# Swaps in a minibinder against a Bacillaceae abasic site processing protein

An arginine on a strand, with two more arginines close by, gives a positively charged landmark to this site on the abasic site processing protein from Bacillaceae. The binder is a 64-residue minibinder. All structures here are modelled, and all effects on binding are predicted from those models rather than measured.

Target sequence: MYNHFALYHSIEELETVFERPFPSISQSCHVSPSQKILTISDNKEQQASYMRWGLIPYWARHEGVGDKMAYARAETIELKRSFKFLLPENRCIIPASCFYKWRQTKNGTKQPYKVELHHKEVMAFAGLWDTWKNLELNQTIYSCTIITTRTKGLPFHRAPVLLKEGNRQAWLDSSITNQPQLMRLLLPAERNSFTIQNINHQNSKESGLLSTI

Starting binder: MKRELTVEELKALLKKFDPEAAKELEEQGEDPTVEELQNILAQDGFIFMNVTEEEYKKYLEEEK

Here is the predicted structure of the unmutated complex.
């Protein structure tokens, strides 16, 4: 399962939606696992910051373990050694403008699709984060994973969990630690929330980027 | 002697340690890759790329 996403909303739009400062965005708007991505990790209106996409568990022997941790399956977070202790206090939001899915056609070729919210609204992916210490280099790495869930009525099996506006503050509030309450926030988006576009015919830059993968 | 696990051996481990993911992958109708199976198992702490035959059998026999 692959999730590539883009963040093309302006800093001003992001600051309005999330009610906090954002740093300058100097990276390409399209991101892949292992790159640093913007995150919001508490409700204290602190500036959004960058974390490695691909969570490096505290127990990992080396940072490359994070290459296997781009996403967390919402259904089993409580059972996974990499994620089970993070839900109570290590939640984050990952802003996004769209995400991309591959879909196999009946003739066996894969077609890339761009998925956006209606009116190109900002998406708020639910995430988890951790820190990992490289003791040889005396470095601490902040890293995150995107929470996914099974879809209902969509042409794709899984998608990122999108936090509704009314749930975002609770998700970021570290004083809320009740796991059943938090798990109830990890719902699939409604099928009618999305605009889904085949991008082979829409944007040659996006098509070129995705085809090189 | 250590060796790579096959897709079928990884599926057996996945069915034991993450039966919900195993069921979902079966329902998708496409065969998962070794990498996809290893990624899910790694999230449970199984980072091993190569194991002995005895280690594989031991993992299958573990209750938890």
């Amino acid at each position: 399962m692959y999730n590539h996403f883009a963040l093309y909303h302006s800093i001003e739009e992001l600051e309005t939606v999330f009610e906090r400062p954002f740093p300058s965005i100097s990276q390409s708007c399209h991101v892949s696992p292992s790159q640093k991505i913007l995150t919001i990790s508490d409700n204290k209106e602190q500036q959004a910051s960058y974390m490695r996409w691909g969570l490096i568990p505290y127990w990992a022997r080396h940072e490359g373990v994070g290459d296997k941790m781009a996403y967390a399956r919402a259904e089993t977070i409580e059972l996974k050694r990499s994620f089970k202790f993070l839900l109570p206090e290590n939640r984050c939001i990952i802003p996004a403008s769209c995400f991309y899915k591959w879909r196999q056609t009946k003739n066996g070729t894969k077609q890339p699709y761009k998925v956006e919210l209606h009116h190109k609204e900002v998406m708020a992916f639910a995430g988890l984060w951790d820190t990992w210490k490289n003791l040889e280099l005396n470095q601490t790495i902040y890293s995150c994973t995107i929470i996914t869930t099974r879809t209902k009525g969509l042409p794709f099996h899984r998608a990122p969990v999108l936090l509704k506006e009314g749930n975002r503050q609770a998700w970021l509030d570290s004083s809320i630690t009740n796991q059943p309450q938090l798990m109830r926030l990890l719902l699939p988006a409604e099928r009618n929330s999305f605009t889904i576009q085949n991008i082979n015919h829409q944007n040659s830059k996006e098509s070129g980027l995705l085809s090189t993968i | 002697m250590k060796r790579e696990l096959t897709v079928e051996e990884l599926k057996a481990l996945l069915k034991k340690f993450d039966p919900e993911a195993a069921k979902e992958l079966e329902e998708q109708g496409e065969d998962p890759t070794v990498e996809e199976l290893q990624n899910i198992l790694a999230q449970d702490g199984f980072i091993f790329m190569n194991v002995t035959e005895e280690e594989y059998k031991k993992y299958l026999e573990e209750e938890k």

That arginine is target R73, which joins R150 and R158 in salt bridges to binder E24. Each round changes the baseline, meaning the best design so far, and is compared with it. All swaps are in the binder.

## Round 1: D18E+E30L

Both positions sit in loops: D18 forms a salt bridge with target K80, and E30 grazes target Q104. Computed binding goes down sharply. No reliable pose emerges, and the effect of the longer acid cannot be separated from that of the leucine.

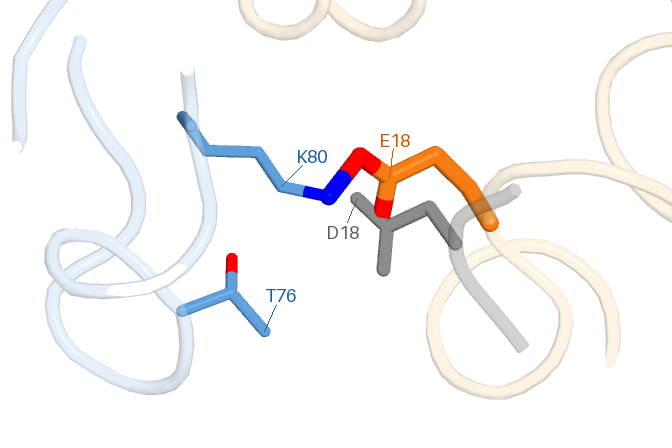
D18E beside target T76 and K80, with the old side chain gray, the new one orange and target residues blue. Each close-up shows one of several predicted models, with close polar atoms joined by dashes; the description keeps to bonds found in a majority of the models.

## Round 2: D18N

The aspartate paired with target K80 becomes a neutral amide of similar size. Computed binding goes down. N18 only brushes K80, and binder Q43 loses contacts with target M69, R81 and S82. New contacts form elsewhere, but they apparently cannot make up for the missing charge.

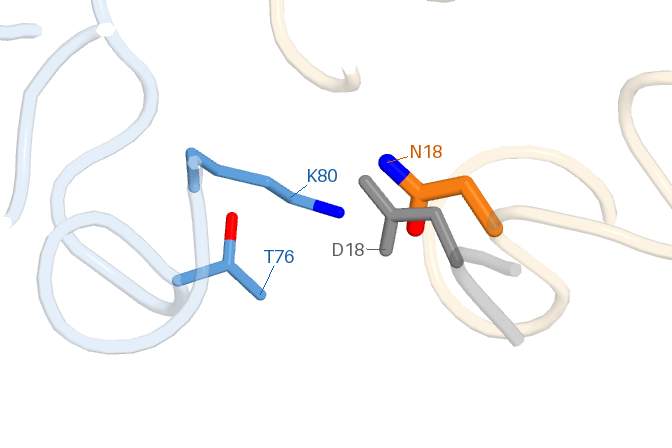
D18N with target T76 and K80.

## Round 3: V7A

V7, in helix 1, has no lasting contact with the target. With alanine, computed binding stays about level, and the swap is not kept. A7 makes no steady contact either, which probably explains the tolerance, although binder I47 slips off target W59.

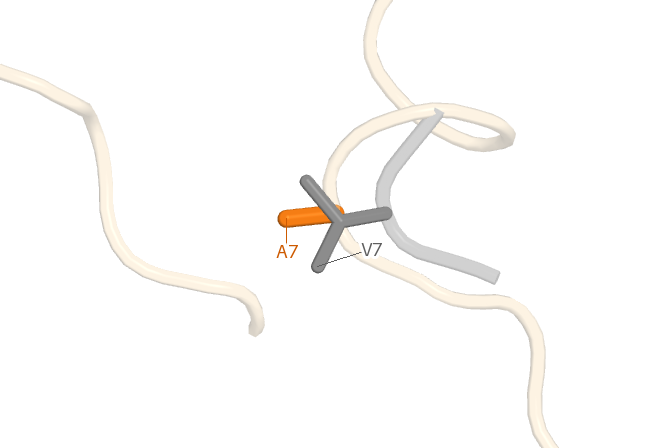
V7A, with no target residue near enough to draw.

## Round 4: A42L+Q43Y

In helix 3, A42 rests against target K68. Q43 lies against target M69, K80 and F83, hydrogen-bonds to the Y71 backbone, and bonds through its own backbone to R81 and S82. The pair sends computed binding far down. The binder has no dependable placement, possibly because one or both larger side chains crowd a close fit.

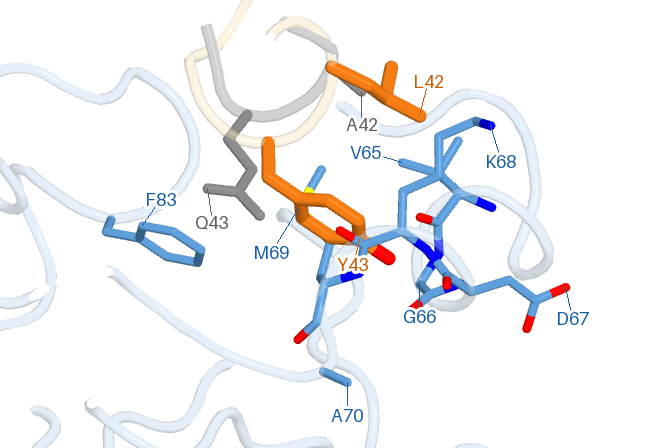
A42L+Q43Y laid onto the earlier pose, near target K68, M69, A70 and F83.

## Round 5: Q43E+D44S

Q43 bonds to the target backbone, while its helix neighbor D44 touches target K80 and forms a salt bridge with it. Computed binding drops, and no clear pose results. Losing the glutamine's hydrogen-bond donor, the aspartate's charge or both could be responsible.

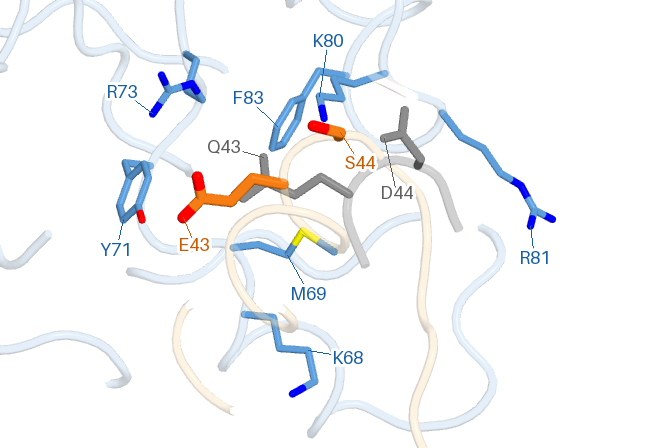
Q43E+D44S laid onto the earlier pose, near target Y71, R73, K80 and F83.

## Round 6: N39T

N39, in helix 3, leans on target K68. Threonine brings computed binding down steeply. There is no trustworthy pose to interpret, but a side chain branched so near the backbone may suit this helix poorly.

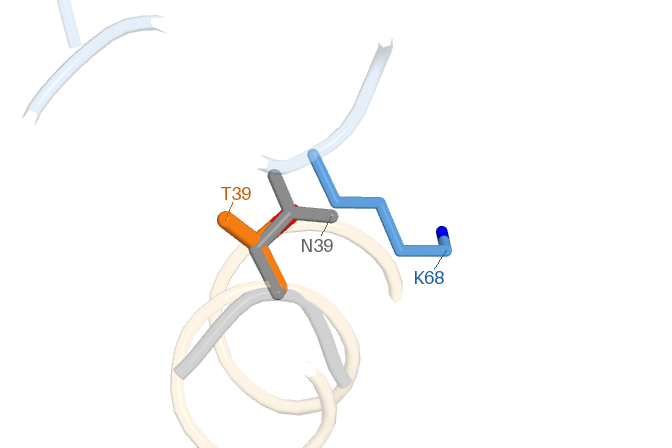
N39T next to target K68.

## Round 7: Q43V

This swap replaces only the glutamine that reaches the backbone of target Y71. Computed binding falls a long way, leaving the starting design as the baseline. The variant finds no convincing pose, plausibly because valine is shorter and its side chain cannot form hydrogen bonds.

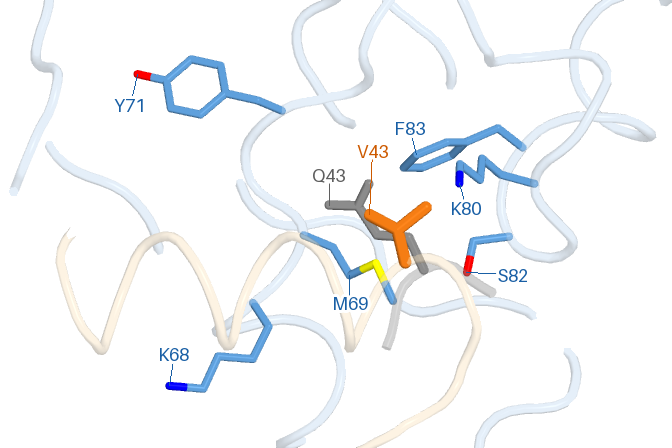
Q43V among target M69, Y71, K80, S82 and F83.

## Round 8: E35F+I40D

In helix 3, E35 has no steady partner and I40 only skims target K80. Computed binding goes up, and both swaps enter the baseline.

F35 lies against target A70 and Y71, and D40 forms a salt bridge with target R73. Binder N39 gains hydrogen bonds to the A70 and Y71 backbone, and binder Q38 meets target K68, though I47 leaves target W59. The ring's nonpolar contact and the added charge pair may both help, but neither is tested alone.

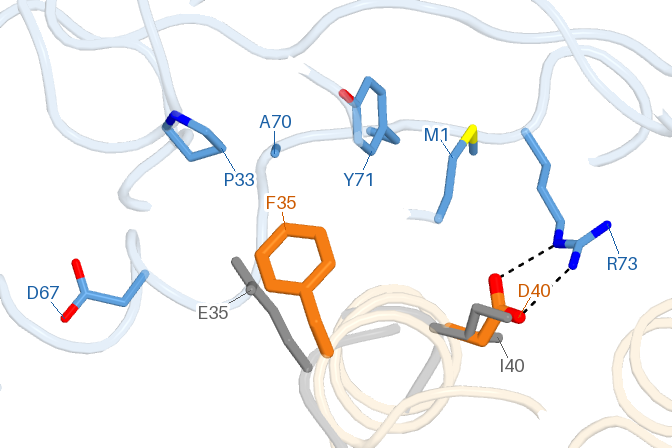
E35F+I40D near target A70, Y71 and R73, with the old binder laid onto the new pose.

## Round 9: Q43E

Q43 now hydrogen-bonds to the backbone of target Y71 and R73 and touches K80 and F83. A large drop in computed binding follows the swap, and the pose becomes uncertain. Glutamate has nearly the same shape, which suggests that the amide's donor group or its neutrality matters.

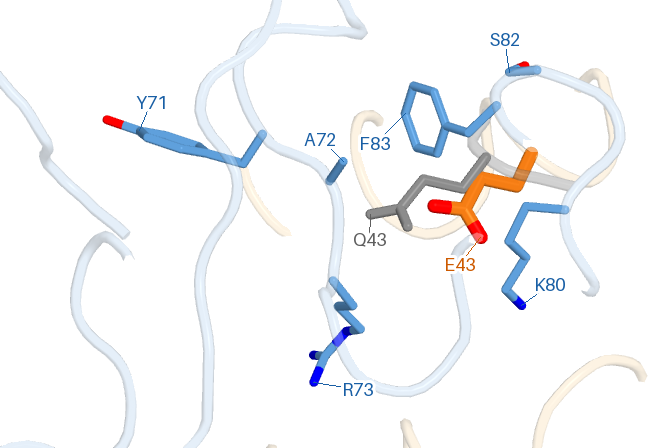
Q43E laid onto the earlier pose, near target Y71, R73, K80 and F83.

## Round 10: N39K

In this baseline, N39 bonds to the backbone of target A70 and Y71 and rests against Y71. Computed binding goes down heavily. K39 touches target K68 instead, and binder F35 loses its contacts with A70 and Y71. Like threonine, lysine probably cannot reproduce the fit of a short amide, and it also brings two positive charges together.

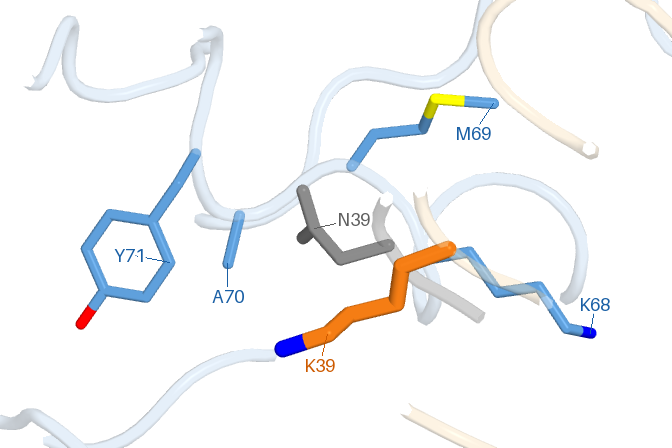
N39K with target K68, M69, A70 and Y71.

## Round 11: D18L+E30K

D18 still pairs with target K80, while E30 now touches target Q104 and bonds to its backbone. Together the swaps take computed binding far down, with no credible pose. Removing two acids and adding a lysine probably suits this basic site poorly, though each swap's share is unknown.

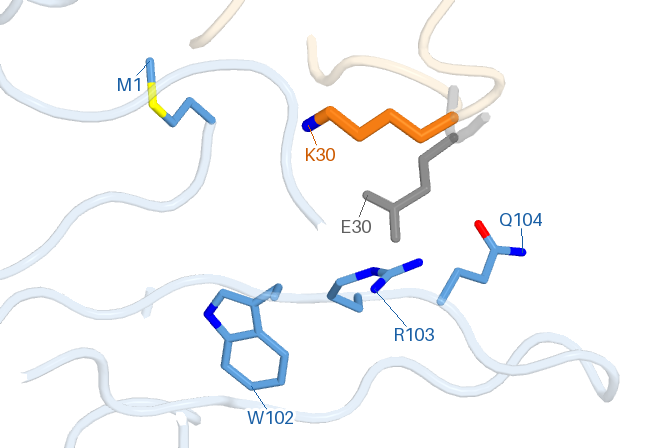
E30K laid onto the earlier pose, near target M1, W102, R103 and Q104.

## Round 12: E24D

E24, in helix 2, forms salt bridges with target R73, R150 and R158. Shortening it by one carbon moves computed binding up, and D24 is carried forward.

D24 keeps all three bridges, adds hydrogen bonds to target H157, and sits against R73 and H157. Binder A21, E27 and M49 also gain packing against target R73, R150 and K68, respectively. The shorter acid seems to let the helix settle closer without giving up its charge.

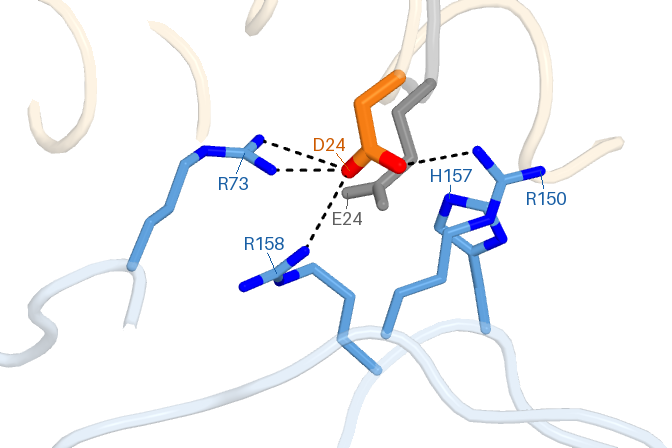
E24D among target R73, R150, H157 and R158.

## Round 13: Q28S

Q28, in helix 2, lies against target H157. Computed binding is essentially unchanged, so the baseline keeps glutamine. S28 also touches H157, suggesting that this contact does not need a long side chain.

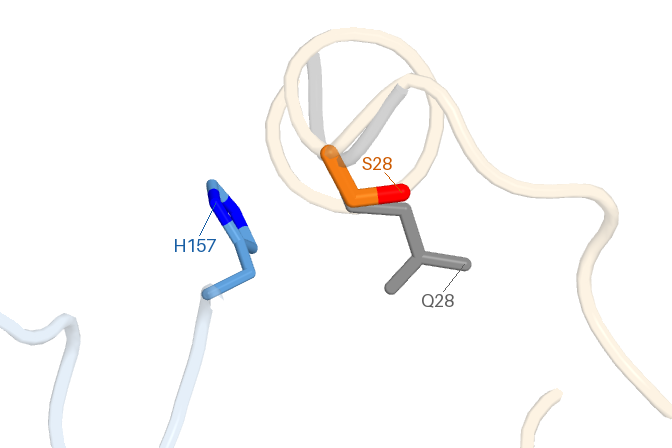
Q28S beside target H157.

## Round 14: Q43E

This swap recurs with D24 in place, where Q43 still bonds to target Y71, R81 and S82 and touches K80 and F83. Computed binding goes down sharply. The binder adopts a different pose, in which E43 forms salt bridges with target R73 and R158 and a hydrogen bond with T148. The arginines may draw the new acid away from the glutamine's niche, at the expense of the original fit.

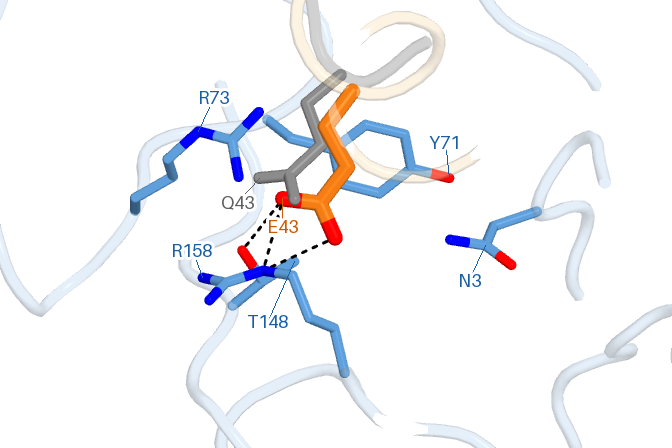
Q43E near target Y71, R73, T148 and R158, with the old binder laid onto the new pose.

## Round 15: D24N+E27D

D24 engages the three target arginines and H157, and E27, a helical turn along, pairs with target R150. The result is a steep fall in computed binding. The pose shifts, leaving N24 against target T76 and D27 without a steady partner. The lost salt bridges are the likely cause, though neither swap is isolated.

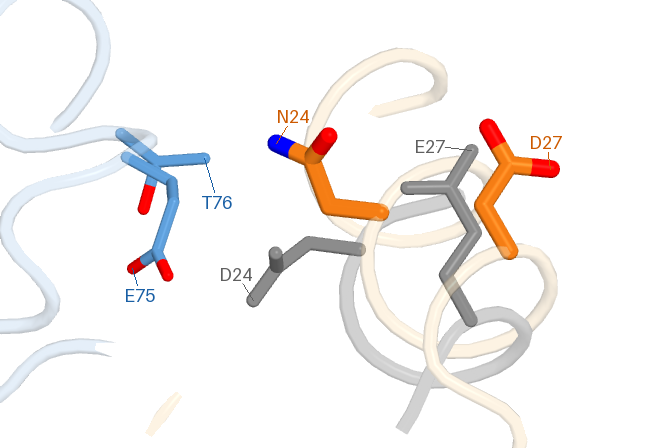
D24N+E27D near target E75 and T76, with the old binder laid onto the new pose.

## Round 16: A21E

A21, in helix 2, sits against target R73. With glutamate there, computed binding goes far down. No reliable pose shows why, but the gap may be too tight for a larger side chain, even one of complementary charge.

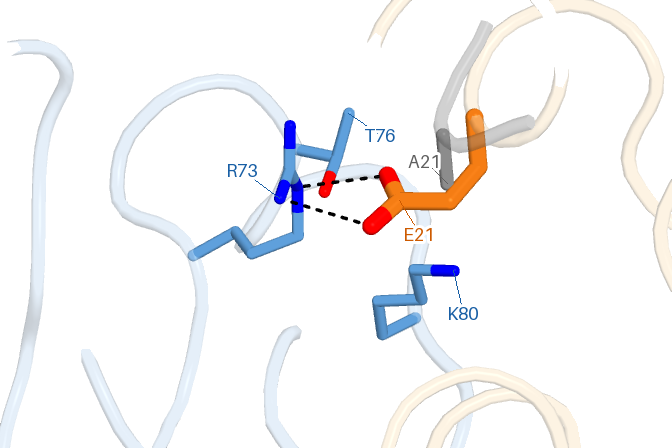
A21E with target R73, T76 and K80.

## Round 17: M49Q

M49, in the loop after helix 3, touches target K68. Computed binding goes up, and Q49 joins the baseline. It still touches K68, while binder I47 regains target W59 and binder A42 loses its K68 contact. A polar amide may suit the lysine's surroundings better, but the contacts do not clearly explain the gain.

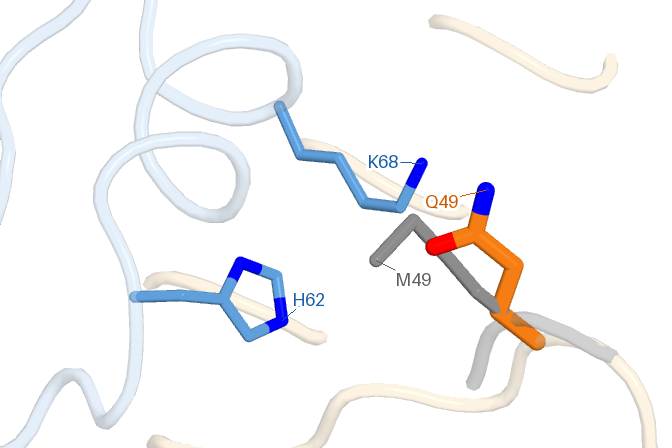
M49Q near target H62 and K68.

## The design with E24D+E35F+I40D+M49Q

The best design overall carries these four swaps, and its computed binding is far above that of the start. Its interface is predicted with confidence.

Final binder: MKRELTVEELKALLKKFDPEAAKDLEEQGEDPTVFELQNDLAQDGFIFQNVTEEEYKKYLEEEK

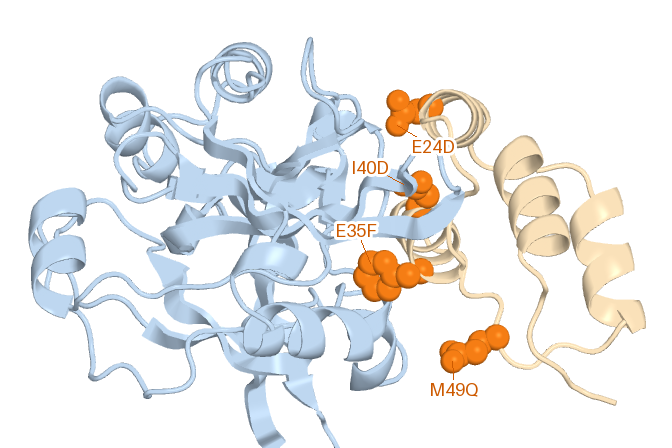
The whole final complex, with the target pale blue, the binder pale orange and side chains that differ from the start as orange spheres.

## What this target wants from a binder

The predictions favor acids placed precisely against the target's basic residues. Aspartate at binder position 24 engages target R73, R150, R158 and H157. Around it, binder E27 pairs with R150, D40 with R73, and D18 and D44 with target K80.

Where helix 3 meets the target backbone from A70 to R73, the models favor neutral amides: asparagine at 39 and glutamine at 43. Phenylalanine at 35, favored together with D40, covers target A70 and Y71. In the following loop, I47 supplies nonpolar contact with target W59 and V65, and glutamine is preferred to methionine at 49. Positions 7 and 28 tolerate the smaller residues tried.

The predictions argue against neutralizing D18, weakening the acidic pair at 24 and 27, replacing the amide at 39 or 43, or enlarging 42 and 43 together. Although the site is positive, extra negative charge needs the right place: glutamate at either 21 or 43 sends computed binding far down.